Editing a nanobody against a translation initiation inhibitor

The target is a translation initiation inhibitor from Hexamitidae, possibly a single domain of it: MPTPTFLVCPDVVKFENVGQIAVVNGMVYLGGSVGIDKSGTLHKTLEEQTRQTFDNIRKCLEYANSGLDCIVSLNIFLSTSLSDSEEARFNELYREVFCTPATRPCRCCVRAQLQEGLLVEVVNVVAAQK

The starting binder is a nanobody, numbered sequentially along its chain: QVQLQESGGGLVMTGGSLRLSCAVSGRTVDRVSVAWFRQAPGKEREFVSGMLKIFGGIYSADSVKDRFTISRDKTKNTVYLQMNSLKPEDTAVYYCAALVNIEGRKITKAEDYDYWGQGTQVTVSS

Computed backbone of the complex, before any changes:
């Protein structure tokens, strides 16, 4: 039975109880990703948090010989505090990250009560290794 | 109102280990970001290692990241700094600091911290 290899990308925050990157059978699994940068800063706006979240995902995937274009599936938690226009803005940013409609990842997006200050969390990212 | 009390400092030989404790009162330990800073004589205070309140995000200075491990114990409401493979250059007063409002603040920046302990001396001898 194959045992996963766990990695830690030095440019992305490591959380106490969370495996950051797992690799097994040519597939990459990420722990939950949020918009906290390498300085430990959580920015106030949805746009800033969204861009940082996907930057963190990209760095973790590249560290594991993958990339944003290799994502098979992901789930999105948006804060219950967001307005309809903020959700629309998130989807605009999302389409910039995944700019080719035919290859956008499998996705589920729900509203959730996130920890204080978090507006977005991307979870269950699964990607293929290159 | 957060209060911090360090303990566990002392004299240790090169290559030895110490564990520093920072007892937190006034908030549960997972509701504050806590960091260790150190100050050697004649030097500015420098970041050692810290833990964010959000999901316990961990940061350590490059000079210590392979030797020092930060952790927390919610039952004892305490943050620990496990210091292994100590060197004479680790000699300093070690301070515990806490930060409640994390918006726009950097975990590595001493000026961003609102609460400070009294410090505990660590001396590493040859």
């Amino acid at each position: 039975m194959p045992t996963p290899t766990f990695l830690v990308c030095p440019d992305v925050v490591k959380f106490e109880n969370v495996g950051q990157i797992a690799v097994v059978n040519g597939m990459v699994y990420l722990g939950g990703s949020v918009g906290i940068d390498k300085s430990g800063t959580l920015h106030k706006t949805l746009e800033e948090q969204t861009r940082q979240t996907f930057d963190n995902i990209r760095k973790c995937l590249e560290y594991a010989n993958s990339g944003l274009d290799c994502i098979v599936s992901l789930n999105i938690f948006l804060s219950t505090s967001l307005s309809d226009s903020e959700e629309a803005r998130f989807n605009e940013l999302y389409r910039e990250v995944f700019c080719t409609p035919a290859t956008r990842p499998c996705r589920c997006c729900v509203r959730a009560q996130l920890q204080e200050g978090l507006l977005v969390e991307v979870v269950n990212v699964v990607a293929a290794q290159k | 109102q957060v209060q911090l009390q360090e303990s566990g400092g002392g004299l240790v030989m090169t290559g030895g280990s110490l564990r520093l404790s920072c007892a937190v009162s006034g908030r549960t330990v997972d509701r504050v970001s806590v960091a260790w800073f150190r100050q050697a004589p004649g030097k500015e205070r420098e970041f050692v290692s810290g833990m964010l309140k959000i999901f316990g995000g961990i940061y350590s200075a490059d000079s210590v990241k392979d030797r020092f491990t930060i952790s927390r114990d919610k039952t004892k409401n305490t943050v620990y700094l496990q210091m292994n493979s100590l060197k004479p250059e680790d000699t300093a007063v070690y301070y515990c600091a806490a930060l409640v409002n994390i918006e726009g603040r950097k975990i590595t920046k001493a000026e961003d911290y609102d609460y400070w302990g009294q410090g505990t001396q660590v001396t590493v001898s040859s």

All structures and binding outcomes here are computed predictions, not laboratory measurements.

Problem: The binder's Ile54, in the CDR2 loop, lies against the target's Ile36 and Leu118, while Glu103, in CDR3, rests on the target's Lys44. What does Ile54Arg/Glu103Val do?

Solution: Predicted binding is weaker than for the starting design. Val103 still meets Lys44, but Arg54 leaves its hydrophobic partners and hydrogen bonds to the target's Gln115. The binder's Phe55 picks up Ile36, while Gly56 and Ile58 lose backbone hydrogen bonds to the target's Glu16 and Lys14. A disturbed CDR2 is a plausible cause, though this variant cannot separate the edits.

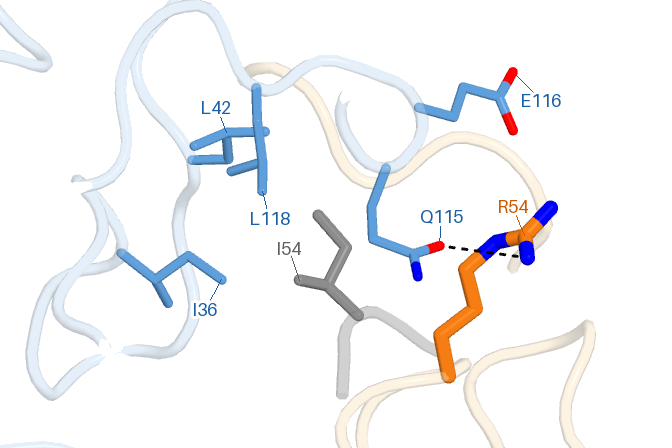
Ile54Arg near the target's Ile36, Gln115 and Leu118, with the old side chain gray, the new one orange and target residues blue. Throughout, dashed lines are the polar contacts of just the one model drawn; the text counts only contacts that most of the models share.

Problem: Tyr59 in CDR2 touches the target's Val13, Lys38 and Gly40 and hydrogen bonds to the backbone of Asp37 and Gly40. How does Tyr59Asp fare?

Solution: It is predicted to bind far more weakly. Asp59 only grazes Lys38, and the hydrogen bonds are gone. A short, charged side chain is costly to shield from water and may be unwelcome near the target's Asp37.

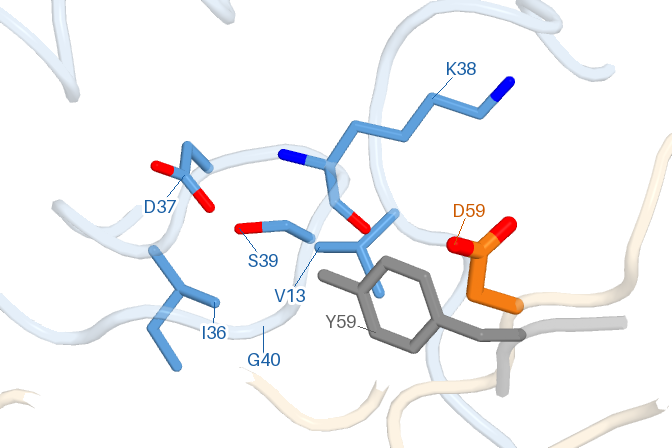
Tyr59Asp with the target's Val13 and the stretch from Ile36 to Gly40.

Problem: Lys106 in CDR3 leans on the target's Ser39. What follows from reversing its charge with Lys106Glu?

Solution: Predicted binding is about the same, so the starting design stays. Glu106 makes the same contact, which suggests that charge matters little here.

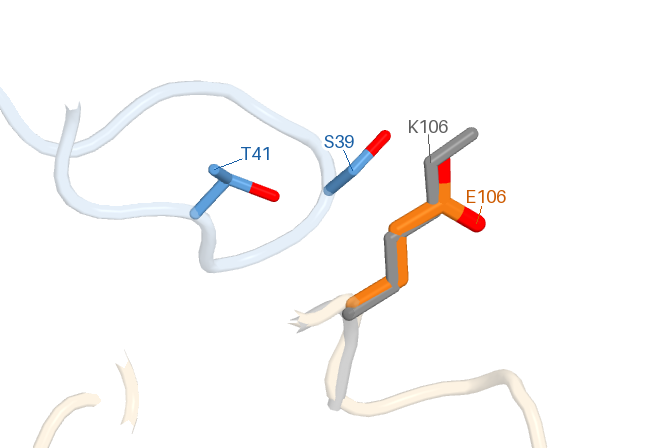
Lys106Glu beside the target's Ser39 and Thr41.

Problem: The binder's Phe55 sits among the target's Phe15, Gln115, Leu118 and Glu121 and shares a backbone hydrogen bond with Glu16. Ile102 in CDR3 touches the target's Leu42. What comes of Phe55Pro/Ile102Gln?

Solution: The pair is predicted to be very damaging, and the binder can no longer be placed reliably on the target. Proline lacks both an aromatic ring and a backbone NH, while glutamine is a polar partner for a leucine. Either edit could be responsible.

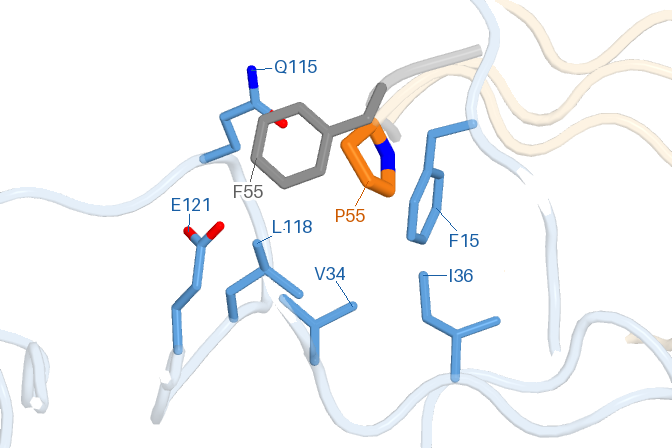
Phe55Pro with the target's Phe15, Gln115, Leu118 and Glu121.

Problem: The binder's acidic Glu103 rests against the target's basic Lys44. How does the neutral replacement Glu103Gln compare?

Solution: It is predicted to be tolerated, with no real gain, and is not kept. Gln103 touches Lys44 just as glutamate does, so this contact probably depends little on opposite charges.

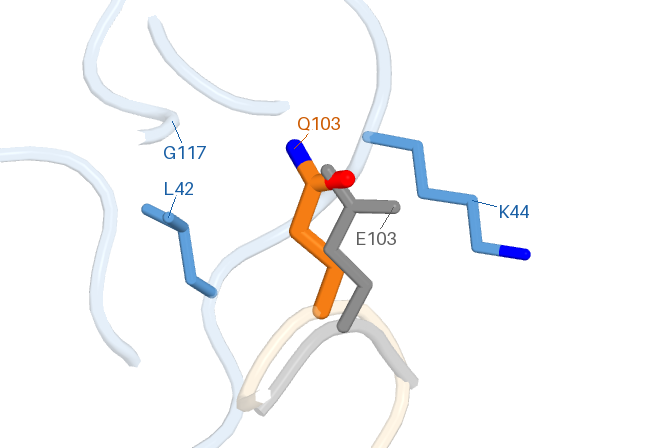
Glu103Gln near the target's Leu42, Lys44 and Gly117.

Problem: Tyr59Val/Glu103Val changes both the binder tyrosine that hydrogen bonds to the target's Asp37 and Gly40 and the glutamate that meets Lys44. What is the effect?

Solution: Predicted binding is stronger, and both edits enter the best design so far. Val59 trades the tyrosine's contacts for one with the target's Ser39, and Val103 stays on Lys44. The binder's Ile107 loses a backbone hydrogen bond to Ser39, and framework Arg72 fits less closely against the target's Glu16. These contacts do not explain the gain, and neither edit can be credited alone. Since valine is accepted at 59, the trouble with aspartate may be its charge more than the missing ring.

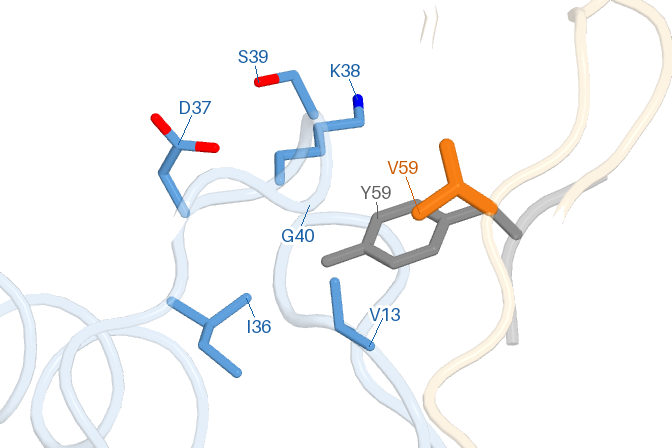
Tyr59Val with the target's Val13, Asp37, Lys38, Ser39 and Gly40.

Problem: Ile107 in CDR3 lies against the target's Gly40. What happens when Ile107Gly removes its side chain?

Solution: The variant scores about level with the best design so far and is set aside. Gly107 forms a backbone hydrogen bond with the target's Ser39, which the binder's Thr108 now touches too. These contacts may offset the lost packing.

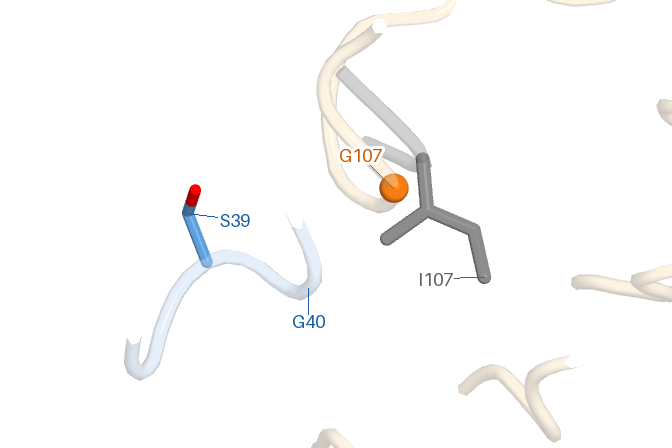
Ile107Gly beside the target's Ser39 and Gly40.

Problem: Ile54Asn puts a polar side chain of similar size where the binder meets the target's Ile36 and Leu118. How does it perform?

Solution: It is predicted to bind worse. Asn54 merely brushes the target's Gln115 and Glu116. The binder's Phe55 loses Glu121, and Gly56 and Ile58 again lose their backbone hydrogen bonds. Isoleucine's hydrophobic fit seems to steady the surrounding loop.

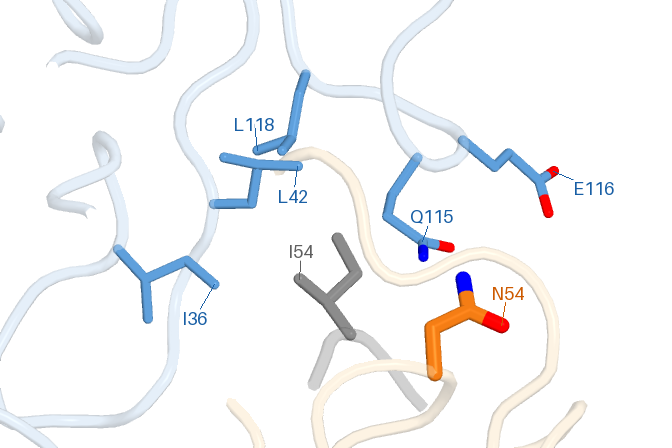
Ile54Asn among the target's Ile36, Gln115, Glu116 and Leu118.

Problem: In CDR2, Met51 touches the target's Glu16, Ile54 meets Ile36 and Leu118, and Ile58 pairs its backbone with Lys14. What does Met51Pro/Ile54Val/Ile58Thr do?

Solution: It scores far below the best design so far, with no dependable model of the complex. Proline may distort the start of the loop, and the smaller side chains may pack less well, but their effects cannot be untangled.

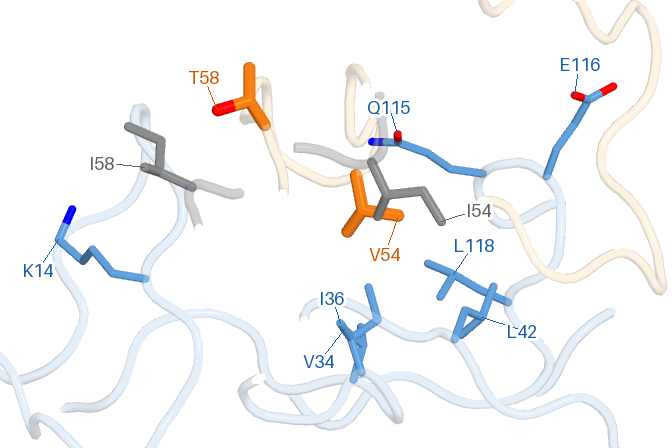
Ile54Val and Ile58Thr with the target's Lys14, Ile36 and Leu118.

Problem: The binder's Ile58 holds the target's Lys14 through a backbone hydrogen bond. What changes with Ile58Met?

Solution: This variant is predicted to bind more tightly and becomes the best design so far. Met58 keeps the hydrogen bond and also lays its side chain against Lys14, while the binder's Arg72 regains its close fit with Glu16. Long, flexible methionine can probably follow the hydrocarbon part of the lysine better than branched isoleucine can.

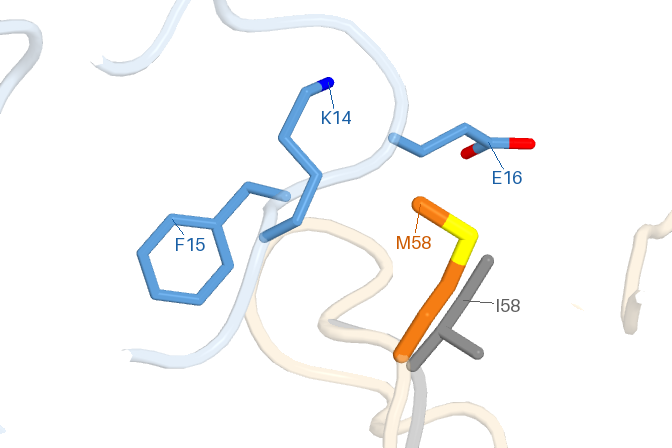
Ile58Met beside the target's Lys14, Phe15 and Glu16.

Problem: With Met58 in place, the binder's Ile54 still contacts the target's Ile36 and Leu118. How does Ile54Arg fare alone?

Solution: Predicted binding is much weaker. Arg54 makes only glancing contact with the target's Gln115, and the binder's Phe55 gains Ile36 but loses its backbone hydrogen bond to Glu16. As with asparagine, a polar side chain appears unable to hold this hydrophobic patch.

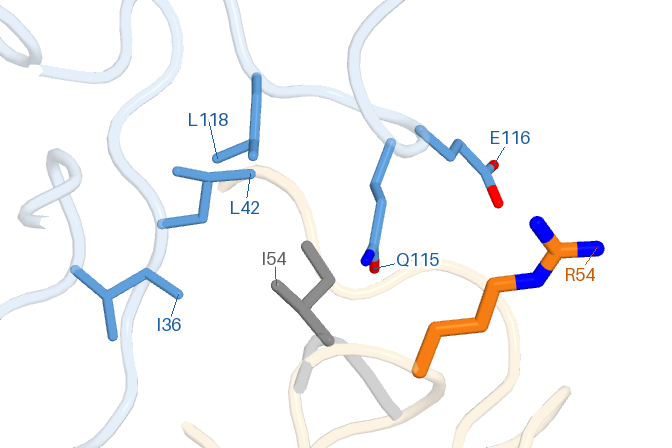
Ile54Arg with the target's Ile36, Gln115, Glu116 and Leu118.

Problem: The binder's Ile54 meets the target's Ile36 and Leu118, Ile107 meets Gly40, and Ala110 in CDR3 has no lasting target contact. What results from Ile54Arg/Ile107Gly/Ala110Pro?

Solution: The combination is predicted to bind far worse. Arg54 and Phe55 behave as in the previous variant, Gly107 skims the target's Ser39 and Thr41, and Pro110 stays out of contact. The binder's Ile102 picks up Leu42. Arg54 is the likely cause, since it brings a large predicted loss by itself.

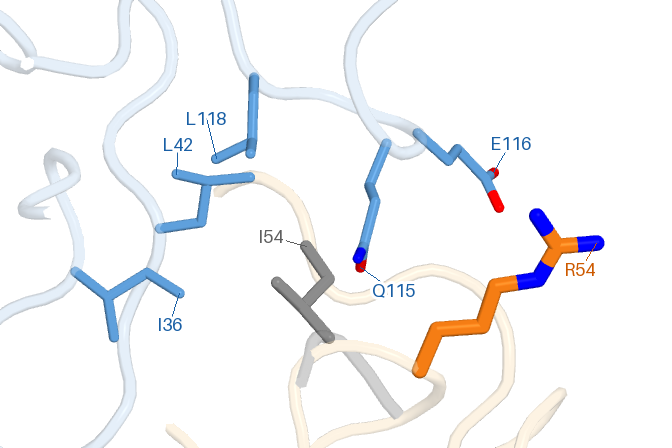
Ile54Arg amid the target's Ile36, Leu42, Gln115 and Leu118.

Problem: The binder's Ile107 still rests on the target's Gly40. What does Ile107Gly alone do in the design carrying Met58?

Solution: Predicted binding is essentially unchanged, and the edit is not kept. Gly107 again bonds to the backbone of the target's Ser39, while the binder's Val59 loses touch with that serine. The isoleucine side chain seems dispensable.

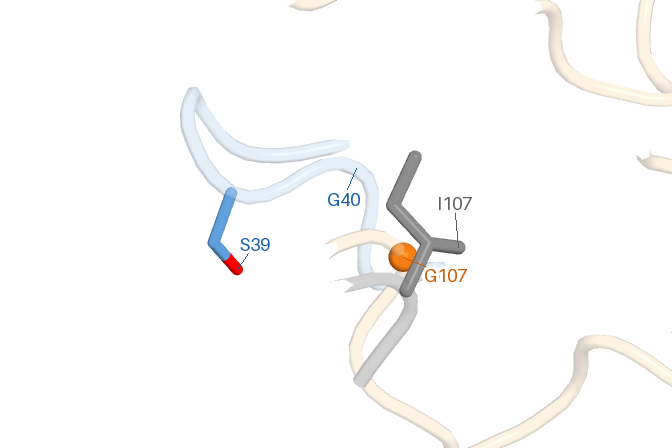
Ile107Gly next to the target's Ser39 and Gly40.

Problem: In CDR2, Ile54 and Phe55 together cover the target's Phe15, Ile36, Gln115, Leu118 and Glu121, while Gly57 lightly touches Val13, Lys14 and Phe15. What is the effect of Ile54Val/Phe55Leu/Gly57Leu?

Solution: The edits are predicted to be highly damaging, and no trustworthy binding arrangement emerges. All the new residues are hydrophobic, so that property alone appears insufficient. The smaller side chains may leave gaps, or Leu57 may crowd a loop that needs glycine.

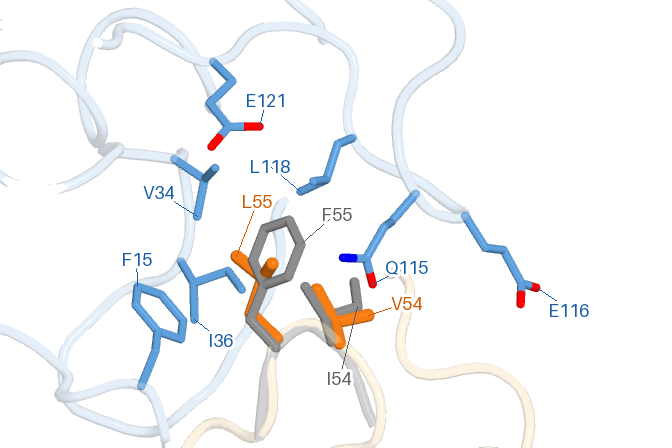
Phe55Leu and Ile54Val with the target's Phe15, Ile36, Leu118 and Glu121.

Problem: Met51 in CDR2 lies against the target's Glu16. How does Met51Ile compare?

Solution: It is predicted to bind about equally well, and methionine stays. Ile51 hardly reaches Glu16, so this contact probably contributes little.

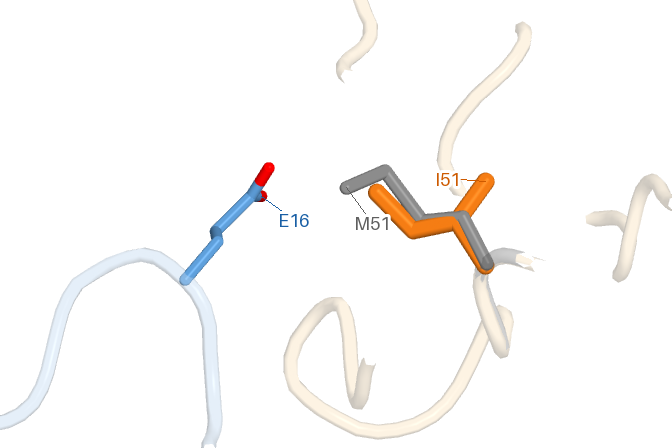
Met51Ile beside the target's Glu16.

Problem: The binder's Val59 touches the target's Ser39, Ile107 rests on Gly40, and Thr108 only grazes Ser39. What does Val59Tyr/Ile107Gly/Thr108Asp do?

Solution: The set is predicted to be advantageous and is carried forward. The restored Tyr59 lies against Ser39 and Gly40, without its original hydrogen bonds. Gly107 hydrogen bonds through its backbone to Ser39 and the target's Thr41, and Asp108 both touches Ser39 and bonds to its backbone. Closer pairing of CDR3 with this target loop may explain the gain. Gly107 alone makes no predicted difference, so its companions or the combination probably matter.

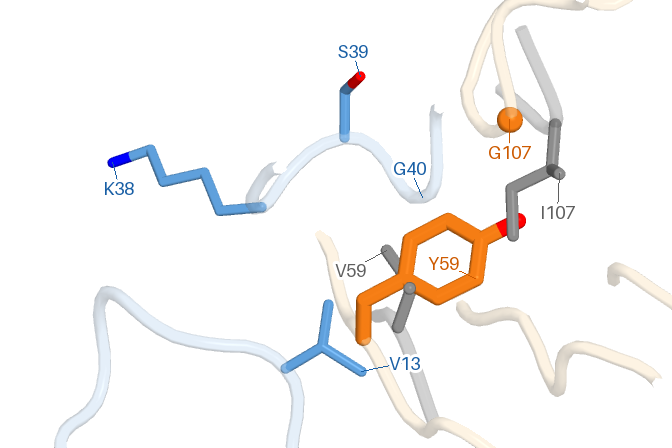
Val59Tyr and Ile107Gly with the target's Val13, Lys38, Ser39 and Gly40.

Problem: The binder's Ile54 sits on the target's Ile36 and Leu118, Phe55 meets Phe15, Glu16, Gln115 and Leu118, and Gly57 skims Val13 to Phe15. How does Ile54Val/Phe55Ser/Gly57Gln fare?

Solution: Predicted binding is far weaker, and the binder's position on the target becomes uncertain. Serine cannot cover the surface that phenylalanine does, and glutamine may strain the loop at 57. This fits a need for the original CDR2 shape without singling out one edit.

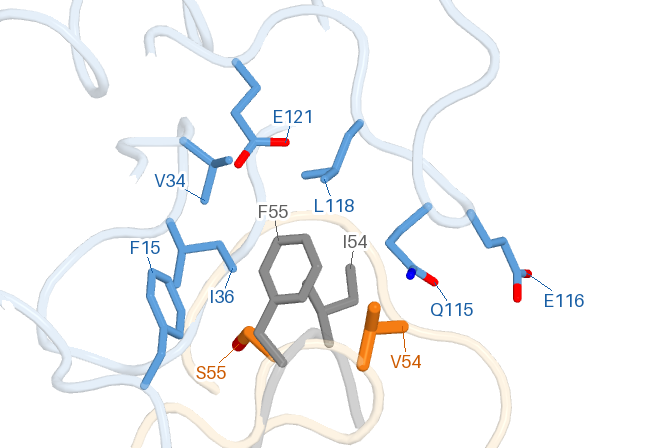
Ile54Val and Phe55Ser, laid onto the earlier design's pose, with the target's Phe15, Ile36, Gln115 and Leu118.

The best design overall differs from the start by Ile58Met/Glu103Val/Ile107Gly/Thr108Asp, with tyrosine back at 59. It is predicted to bind far better than the starting design, through a confidently modelled interface.

Its sequence is: QVQLQESGGGLVMTGGSLRLSCAVSGRTVDRVSVAWFRQAPGKEREFVSGMLKIFGGMYSADSVKDRFTISRDKTKNTVYLQMNSLKPEDTAVYYCAALVNIVGRKGDKAEDYDYWGQGTQVTVSS

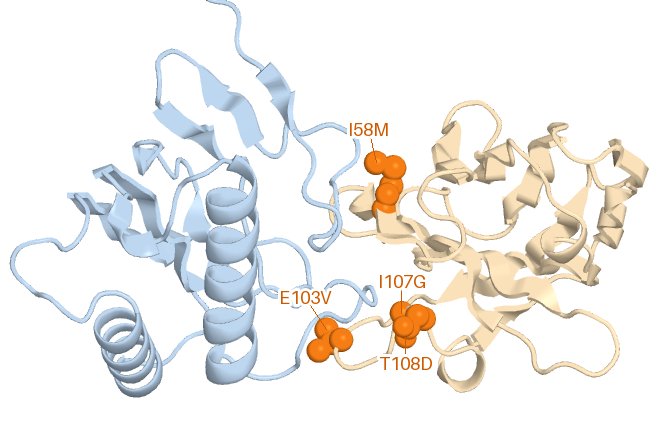
The whole final complex, with the target pale blue, the binder pale orange and side chains that differ from the start as orange spheres.

For this target, the predictions favor a binder whose CDR2 covers the hydrophobic patch of Phe15, Ile36 and Leu118. Keep the binder's Ile54 there and avoid polar or charged replacements such as asparagine and arginine. Keep aromatic Phe55 and small Gly57 as well, although the evidence for both comes only from combined edits. Leave CDR2 able to pair its backbone with the target's Lys14 and Glu16, preferably with methionine at 58. The binder's Lys53 and Arg72 form salt bridges to the target's Glu116 and Glu16, though neither is tested by an edit.

Along the target's loop from Ser39 to Leu42, the predictions favor backbone hydrogen bonds from CDR3, supplied by Gly104, Gly107 and Asp108. Binder position 59 accepts tyrosine or, alongside Val103, valine, but aspartate is best avoided. Positions 103 and 106 appear to need no particular charge, and 51 tolerates isoleucine. Be wary of combined edits that shrink the hydrophobic side chains of CDR2 or put proline into it, since every such variant loses a reliable predicted complex.